Researcher: The target is an HTH asnC-type domain-containing protein, possibly just one domain of it: MHDTYRPDAADRKLLDLLQTNARITIEALSEAAGLSTSATHRRLQRLRDQRIILGDIAVLDPRKLGNPITLLVELELERDRPELMPALQAWIAATPSVQQAWQVTGRGDLMLVVVAGSVEDFDALMERMMEHNRNIRKFTTSVALKTLKRGLRLPLPQAG

The starting design is a 64-residue minibinder: MSDEELAEMVRRELEDRLARIGYKMIEFKVRPSPDINTIYFTATFQNVETGQIVERSVGIRVRR

This is the structural model for those sequences.
């Protein structure tokens, strides 16, 4: 069972700023949170140790890196093959072109966000997915035409 | 279910979905598949107000 973390006002400020720019200086973080730099360092170390902050990543501009296509893929699974779900999850985890995957309510069972360099690459990926994952009954794709917003920001819980 | 019946079901489902958001189907094709147990479909739609073209693909595992 996971203990629910509820940030205090200072942690909320730190997390909010870091979600905008992880390269913000310790001085700017300290000033915004109303803390000394040493107190800020200790809080950040705790947040990382407790895995509230899971890591840092670079956000890349796809338009400058080949302008890949993004596809939303709905998967319908065979209802009588639950033993195959761990293998499907492992395949998803090992497949870099699958950027996100969600188990969803509604018509489909899973929703994937796929980023591929070309339609040919995407078609080949879907063929491999169907071959390796026999519990997939059907997939349906939608091509993303414009990126209106794309991000990882998490709304923070209120102070507890 | 025959392949023709399956194709018609897929075509109708896609057509119904996109009509709700203002698209009409202008092309529906069955695509080649190296796996005889899977049939792939591609449908092309046009927005009735803007003329924008979009494509949807479907792959379905068929039983033997």
């Amino acid at each position: 069972m996971h203990d629910t973390y509820r940030p205090d006002a200072a942690d909320r400020k730190l997390l909010d700023l870091l979600q905008t720019n992880a390269r913000i200086t310790i001085e700017a973080l300290s000033e915004a949170a109303g803390l000394s730099t040493s107190a800020t360092h200790r809080r950040l170390q705790r947040l990382r140790d407790q895995r509230i902050i899971l890591g840092d990543i670079a956000v890349l501009d796809p338009r400058k890196l080949g302008n890949p296509i993004t596809l939303l893929v709905e998967l319908e699974l065979e209802r009588d093959r639950p033993e195959l779900m761990p293998a499907l999850q492992a395949w998803i985890a090992a497949t870099p072109s699958v950027q996100q995957a969600w188990q969803v309510t509604g018509r489909g069972d899973l929703m994937l966000v796929v980023v591929a360099g070309s339609v040919e690459d995407f078609d080949a990926l879907m063929e491999r997915m169907m071959e390796h994952n026999r519990n997939i009954r059907k997939f349906t794709t939608s091509v993303a035409l414009k990126t209106l917003k794309r991000g990882l920001r998490l709304p923070l819980p209120q102070a507890g | 279910m025959s392949d023709e019946e399956l194709a018609e079901m897929v075509r109708r489902e896609l057509e119904d979905r996109l009509a709700r958001i203002g698209y009409k189907m202008i092309e529906f094709k069955v695509r080649p598949s190296p796996d005889i147990n899977t049939i792939y479909f591609t449908a092309t739609f046009q927005n009735v107000e803007t003329g924008q073209i979009v494509e949807r693909s479907v792959g379905i595992r068929v039983r033997r």

How does it sit on the target?

Modeller: Every structure and outcome here reflects a computed view of the interface, not a laboratory measurement. The binder's third strand pairs with a target strand, with backbone hydrogen bonds from Ser57, Gly59 and Arg61 to target Thr141, Phe139 and Arg137. Binder Tyr40 rests against target Glu127 and Phe139, while binder Glu13, Arg17 and Arg31 form salt bridges. In what follows, residues numbered above 64 are the target's and the rest are the binder's.

Researcher: The first round is Arg17Glu, in the binder's helix, where the arginine forms a salt bridge with target Glu74. What is the impact on binding strength?

Modeller: Predicted strength increases greatly, and this variant becomes the reference, the best design so far, on which new substitutions are made and judged. Glu17 has no steady target contact. Binder Arg63 gains a salt bridge with target Asp80 and Arg56 settles against Thr141, while the Glu13 and Arg31 bridges and Arg56's hydrogen bond to Ser142 disappear. The charge reversal may favor a different seating, but the contacts don't clearly explain so large a gain.

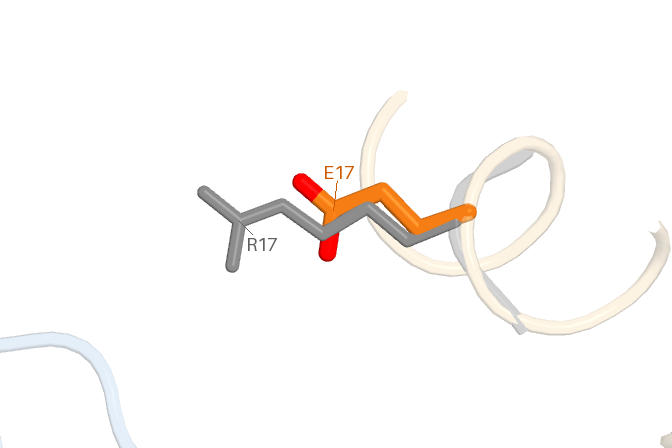
Arg17Glu, with the old binder laid onto the new pose, the old side chain gray and the new one orange; target residues, blue in close-ups, are too distant to appear here. These views use one predicted model apiece and draw its polar contacts as dashes; the text counts only contacts that most of the models share.

Researcher: Ser57, in the third strand, hydrogen-bonds through its backbone to target Thr141. Should Ser57Pro go into affinity maturation?

Modeller: No; it is predicted to undermine binding severely. Pro57 touches target Phe122 and Thr141 and keeps a hydrogen bond to the latter, but the backbone-to-backbone bond is gone. Proline has no amide hydrogen to donate, which probably disrupts the strand pairing.

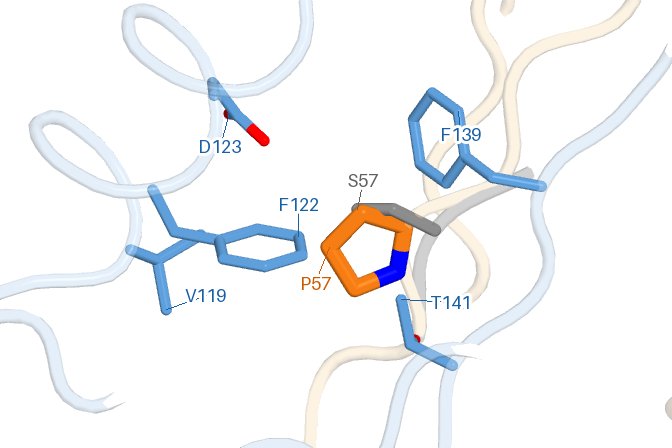
Ser57Pro beside target Phe122, Phe139 and Thr141.

Researcher: Further along that strand, Arg61 pairs with target Arg137, hydrogen-bonds to the backbone of Met130, Asn133, Arg134 and Ile136, and lies against Met130, Arg134 and Arg137. Is binding preserved, improved or reduced following Arg61Gly?

Modeller: Sharply reduced in the prediction, which no longer places the binder reliably. Removing the side chain likely takes away an anchor where the target's helix runs into a loop, and glycine may also loosen the strand.

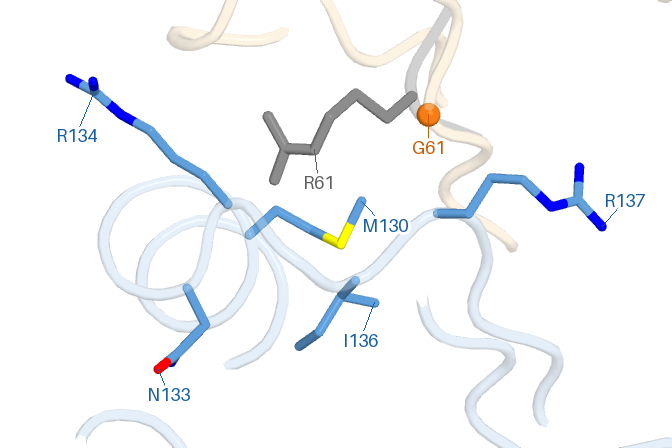
Arg61Gly laid onto the reference pose, with target Met130, Asn133, Arg134, Ile136 and Arg137.

Researcher: Arg61Glu puts an acid in place of the arginine that bonds to that loop's backbone. Is the binder weaker or stronger?

Modeller: Much weaker, as modelled, with no dependable binding position. An acid might seem suited to nearby target Arg134 and Arg137. But backbone carbonyls need hydrogen-bond donors, which arginine supplies and glutamate's side chain lacks, and that appears to matter more.

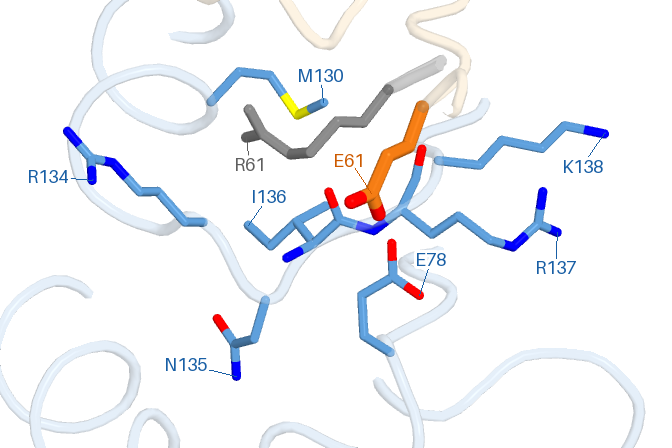
Arg61Glu laid onto the reference pose, near target Glu78, Met130, Arg134 and Arg137.

Researcher: Back to Ser57 and its backbone bonds with target Thr141. Does Ser57Leu render the binder less effective?

Modeller: Yes, it is expected to bind less well. Leu57 keeps the pairing and adds contact with target Phe122, Asp123, Met126 and Phe139. Elsewhere, binder Asp35 gains a salt bridge to Arg134 and Val58 loses touch with Lys138. The extra bulk may shift the strand unfavorably, so more contact need not mean a better fit.

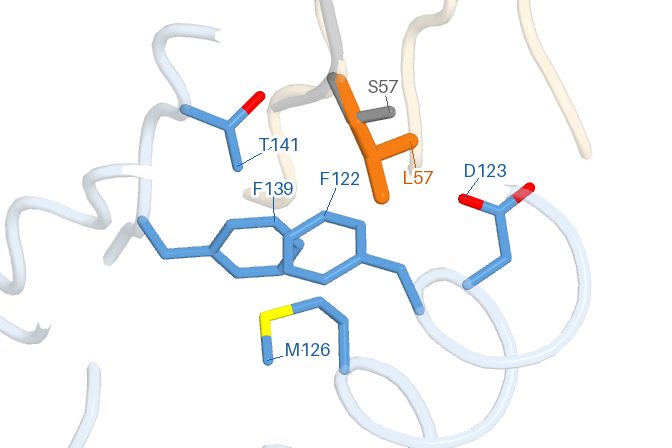
Ser57Leu among target Phe122, Asp123, Met126, Phe139 and Thr141.

Researcher: Arg61Asp again replaces the arginine that reaches the target backbone around Asn133. What does it do to binding strength?

Modeller: Computed strength decreases steeply, and the binder's placement becomes uncertain. Like glycine and glutamate, aspartate offers neither arginine's reach nor its donor groups, which plausibly accounts for all three results.

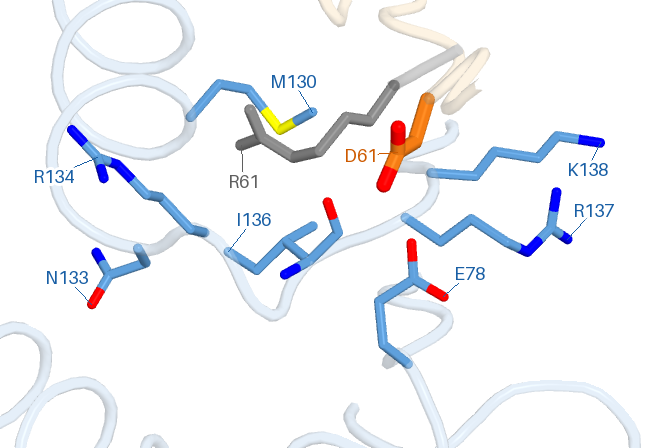
Arg61Asp laid onto the reference pose, near target Met130, Asn133, Arg134 and Arg137.

Researcher: Arg56, also in the third strand, hydrogen-bonds to the backbone of target Thr141 and leans on Thr141 and Ser142. Should Arg56Tyr be carried forward?

Modeller: No; it seems to undermine binding badly, and the prediction settles on no convincing arrangement. A broad, rigid ring may be unable to follow arginine's path along the target strand, and the positive charge is lost too.

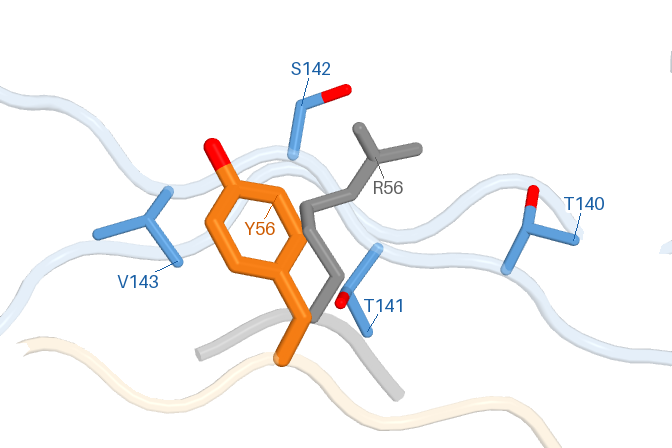
Arg56Tyr alongside target Thr140, Thr141, Ser142 and Val143.

Researcher: In the reference, Tyr40 on the second strand touches target Glu127, Met130 and Phe139. Does Tyr40Phe preserve, improve or reduce binding?

Modeller: It improves predicted binding, so the reference is now Arg17Glu/Tyr40Phe. Phe40 touches the same residues, so the contacts alone don't explain the gain. Possibly the hydroxyl is costly to bury against the nonpolar Met130 and Phe139.

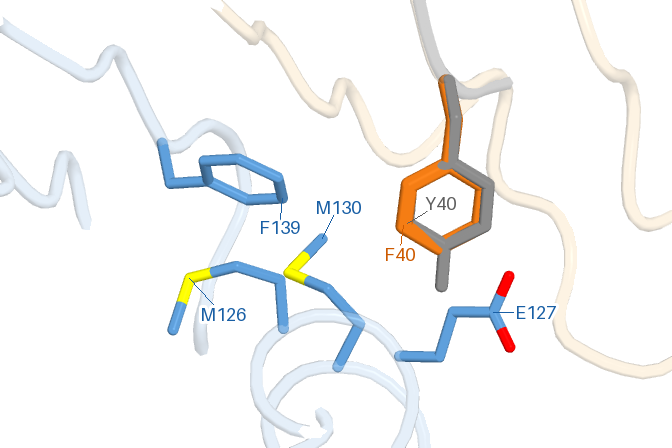
Tyr40Phe facing target Met126, Glu127, Met130 and Phe139.

Researcher: Gly59, in the third strand, pairs its backbone with target Phe139. Weaker or stronger with Gly59Phe?

Modeller: Far weaker by prediction, with no trustworthy pose. A side chain here probably points into a tight space between the two proteins, with little room for a ring.

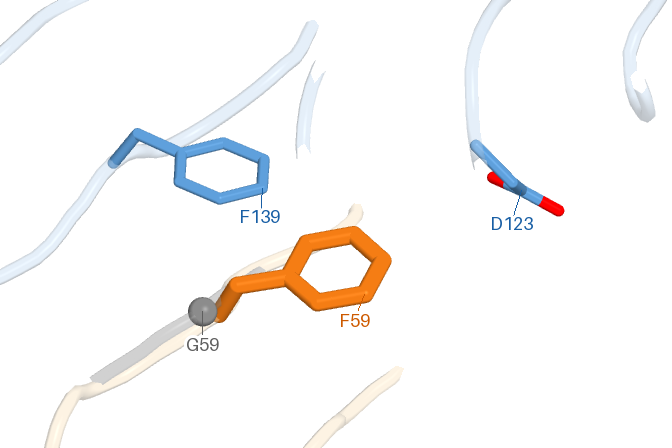
Gly59Phe with target Asp123 and Phe139.

Researcher: This round returns to Arg56, lying along target Thr141 and Ser142. Does Arg56Lys make the binder less effective?

Modeller: No; it is modelled as about equally effective, and the reference keeps arginine. Lys56 retains the hydrogen bond to Thr141's backbone but not the packing, while binder Ile36 gains contact with target Met130 and Arg134. Another long, flexible, positive donor apparently serves.

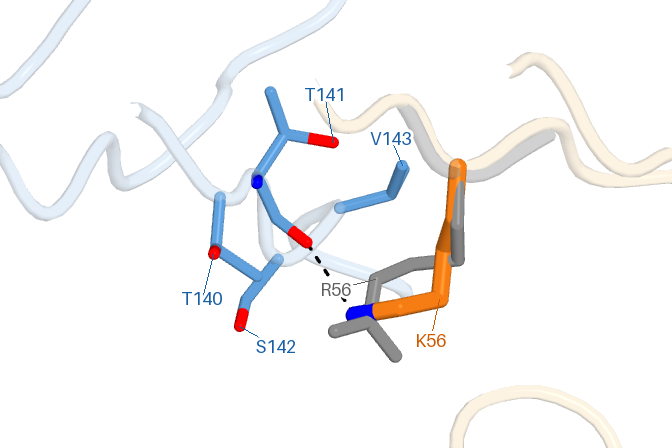
Arg56Lys beside the target strand from Thr140 to Val143.

Researcher: Phe40 sits against target Glu127, Met130 and Phe139. How does Phe40Met affect binding strength?

Modeller: Predicted strength decreases, so phenylalanine stays. Met40 keeps only the Phe139 contact. A slim, flexible chain likely covers this patch less well than a flat ring spanning the target's helix and strand.

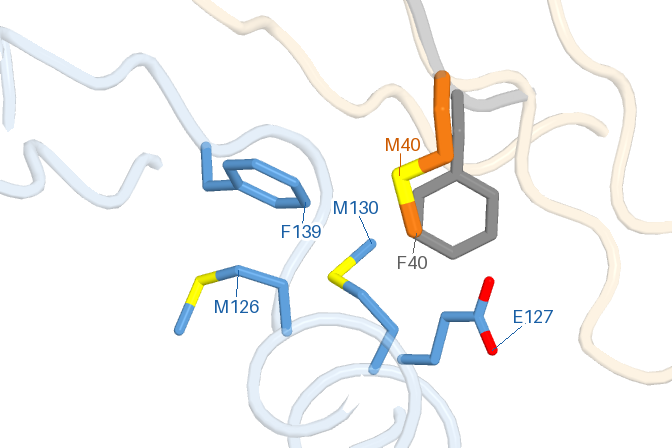
Phe40Met opposite target Met126, Glu127, Met130 and Phe139.

Researcher: Ser33, in the first strand, makes no lasting target contact. Should Ser33Arg go into affinity maturation?

Modeller: Yes; it is predicted to boost binding, and the reference becomes Arg17Glu/Ser33Arg/Tyr40Phe. Arg33 forms salt bridges with target Glu127 and Glu131. Binder Ile36 also comes against Met130 and Arg134, while Val54 parts from Leu145. The likely benefit is a positive charge that reaches the acidic face of the target helix.

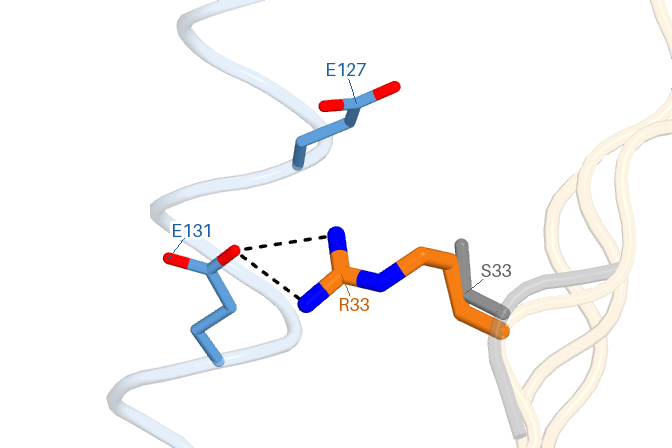
Ser33Arg with target Glu127 and Glu131.

Researcher: Arg56 still bonds to target Thr141 and rests on Ser142. Is binding preserved, improved or reduced following Arg56His?

Modeller: Reduced, according to the prediction. His56 keeps the bond to Thr141's backbone and loses the packing, but so does lysine, without penalty, so the contacts don't explain the drop. Taken with tyrosine, this suggests a preference for a flexible, positive chain over a ring; histidine is mostly uncharged at neutral pH.

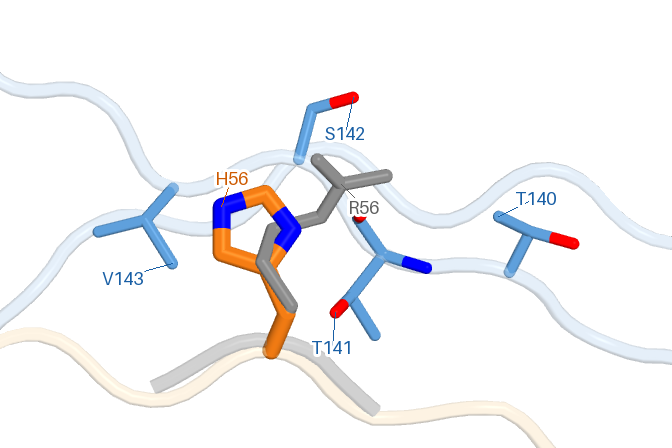
Arg56His next to target Thr140, Thr141, Ser142 and Val143.

Researcher: Tyr23, in the first strand, lies against target Leu145. Is the binder weaker or stronger with Tyr23Phe?

Modeller: Neither; computed binding is about the same, and tyrosine stays. Phe23 also meets Leu145, suggesting that the ring makes the contact and the hydroxyl matters little.

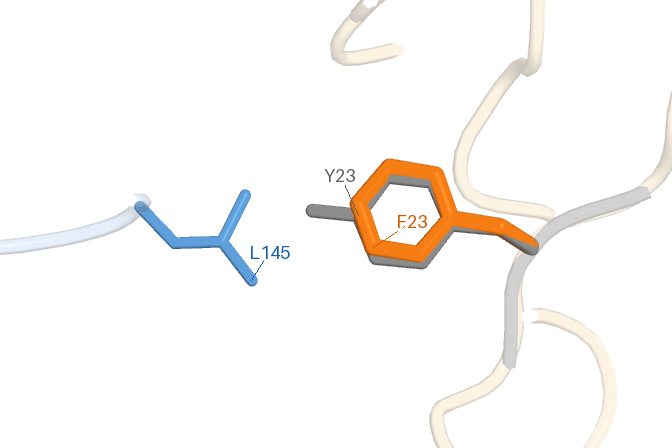
Tyr23Phe beside target Leu145.

Researcher: Glu55, in the third strand, touches target Val119 and sits near the like-charged Asp123. Does Glu55His render the binder less effective?

Modeller: No; it is expected to be about as effective, so the reference stands. His55 keeps the Val119 contact and hydrogen-bonds to Asp123. Trading apparent repulsion for a hydrogen bond brings no clear gain, perhaps because water dampens both.

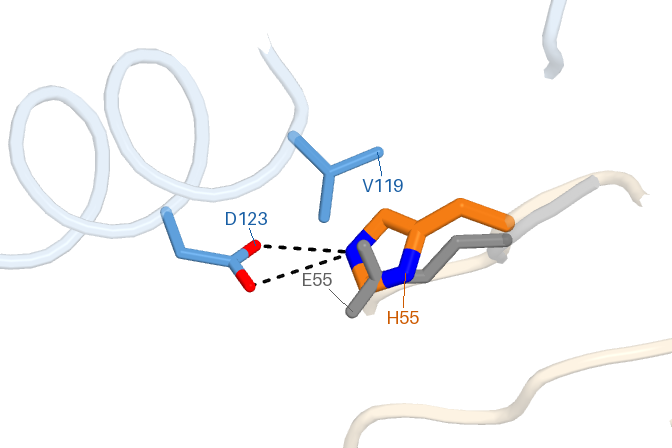
Glu55His with target Val119 and Asp123.

Researcher: Gly59 still pairs with target Phe139. What is the impact of Gly59Phe now that the reference carries Arg33?

Modeller: Predicted binding strength again decreases greatly. This time there is a pose to inspect: Phe59 keeps the backbone bond and presses on target Met126, Met130 and Phe139. However, binder Phe40 loses Met130 and Phe139, and Ile36 loses Met130. The new ring seems to crowd its neighbors off the patch.

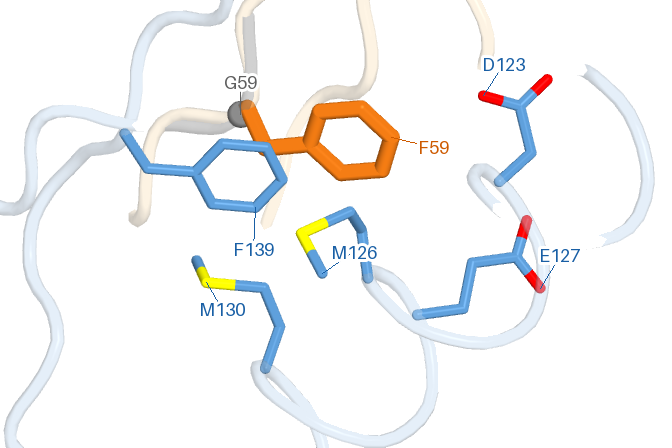
Gly59Phe among target Met126, Glu127, Met130 and Phe139.

Researcher: Glu55 remains against target Val119 and close to Asp123. Should Glu55Asn be carried forward?

Modeller: It is optional; predicted binding seems unaffected, and the reference keeps glutamate. Asn55 still touches Val119, and binder Ser57 gains a hydrogen bond to Asp123. As with histidine, removing the negative charge appears to matter little.

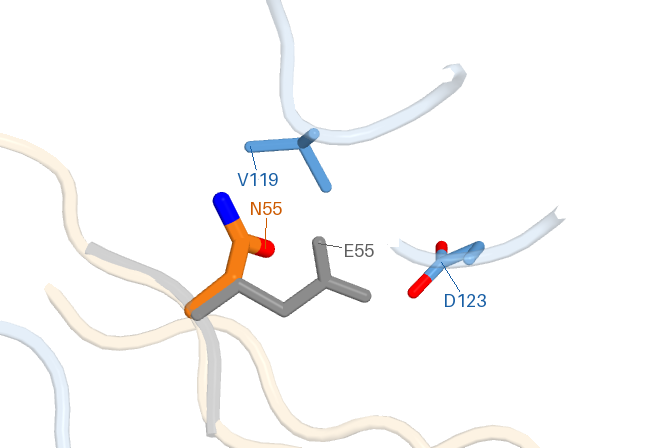
Glu55Asn near target Val119 and Asp123.

Researcher: Which design is best overall?

Modeller: Arg17Glu/Ser33Arg/Tyr40Phe, which is predicted to bind far better than the start and has a confidently modelled interface: MSDEELAEMVRRELEDELARIGYKMIEFKVRPRPDINTIFFTATFQNVETGQIVERSVGIRVRR

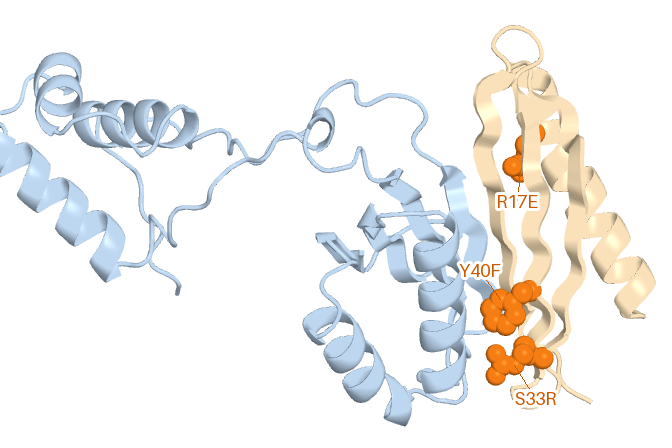
The whole final complex, with the target pale blue, the binder pale orange and the Arg17Glu/Ser33Arg/Tyr40Phe side chains as orange spheres.

Researcher: So what does this target want from a binder?

Modeller: The predictions favor a binder strand that pairs through positions 57, 59 and 61 with target Thr141, Phe139 and Arg137. That strand does best with small residues in the middle, serine at 57 and glycine at 59, flanked by arginine or lysine at 56 and by arginine at 61 to bond with the backbone at the end of the target helix.

Around it, they favor phenylalanine at binder position 40 against target Met130 and Phe139, arginine at 33 facing Glu127 and Glu131, and glutamate over arginine at 17, for less clear reasons. Position 23 accepts tyrosine or phenylalanine, and 55 accepts glutamate, histidine or asparagine.

They disfavor proline or leucine at 57, a bulky ring at 59, tyrosine or histidine at 56, methionine at 40, and glycine or an acid at 61.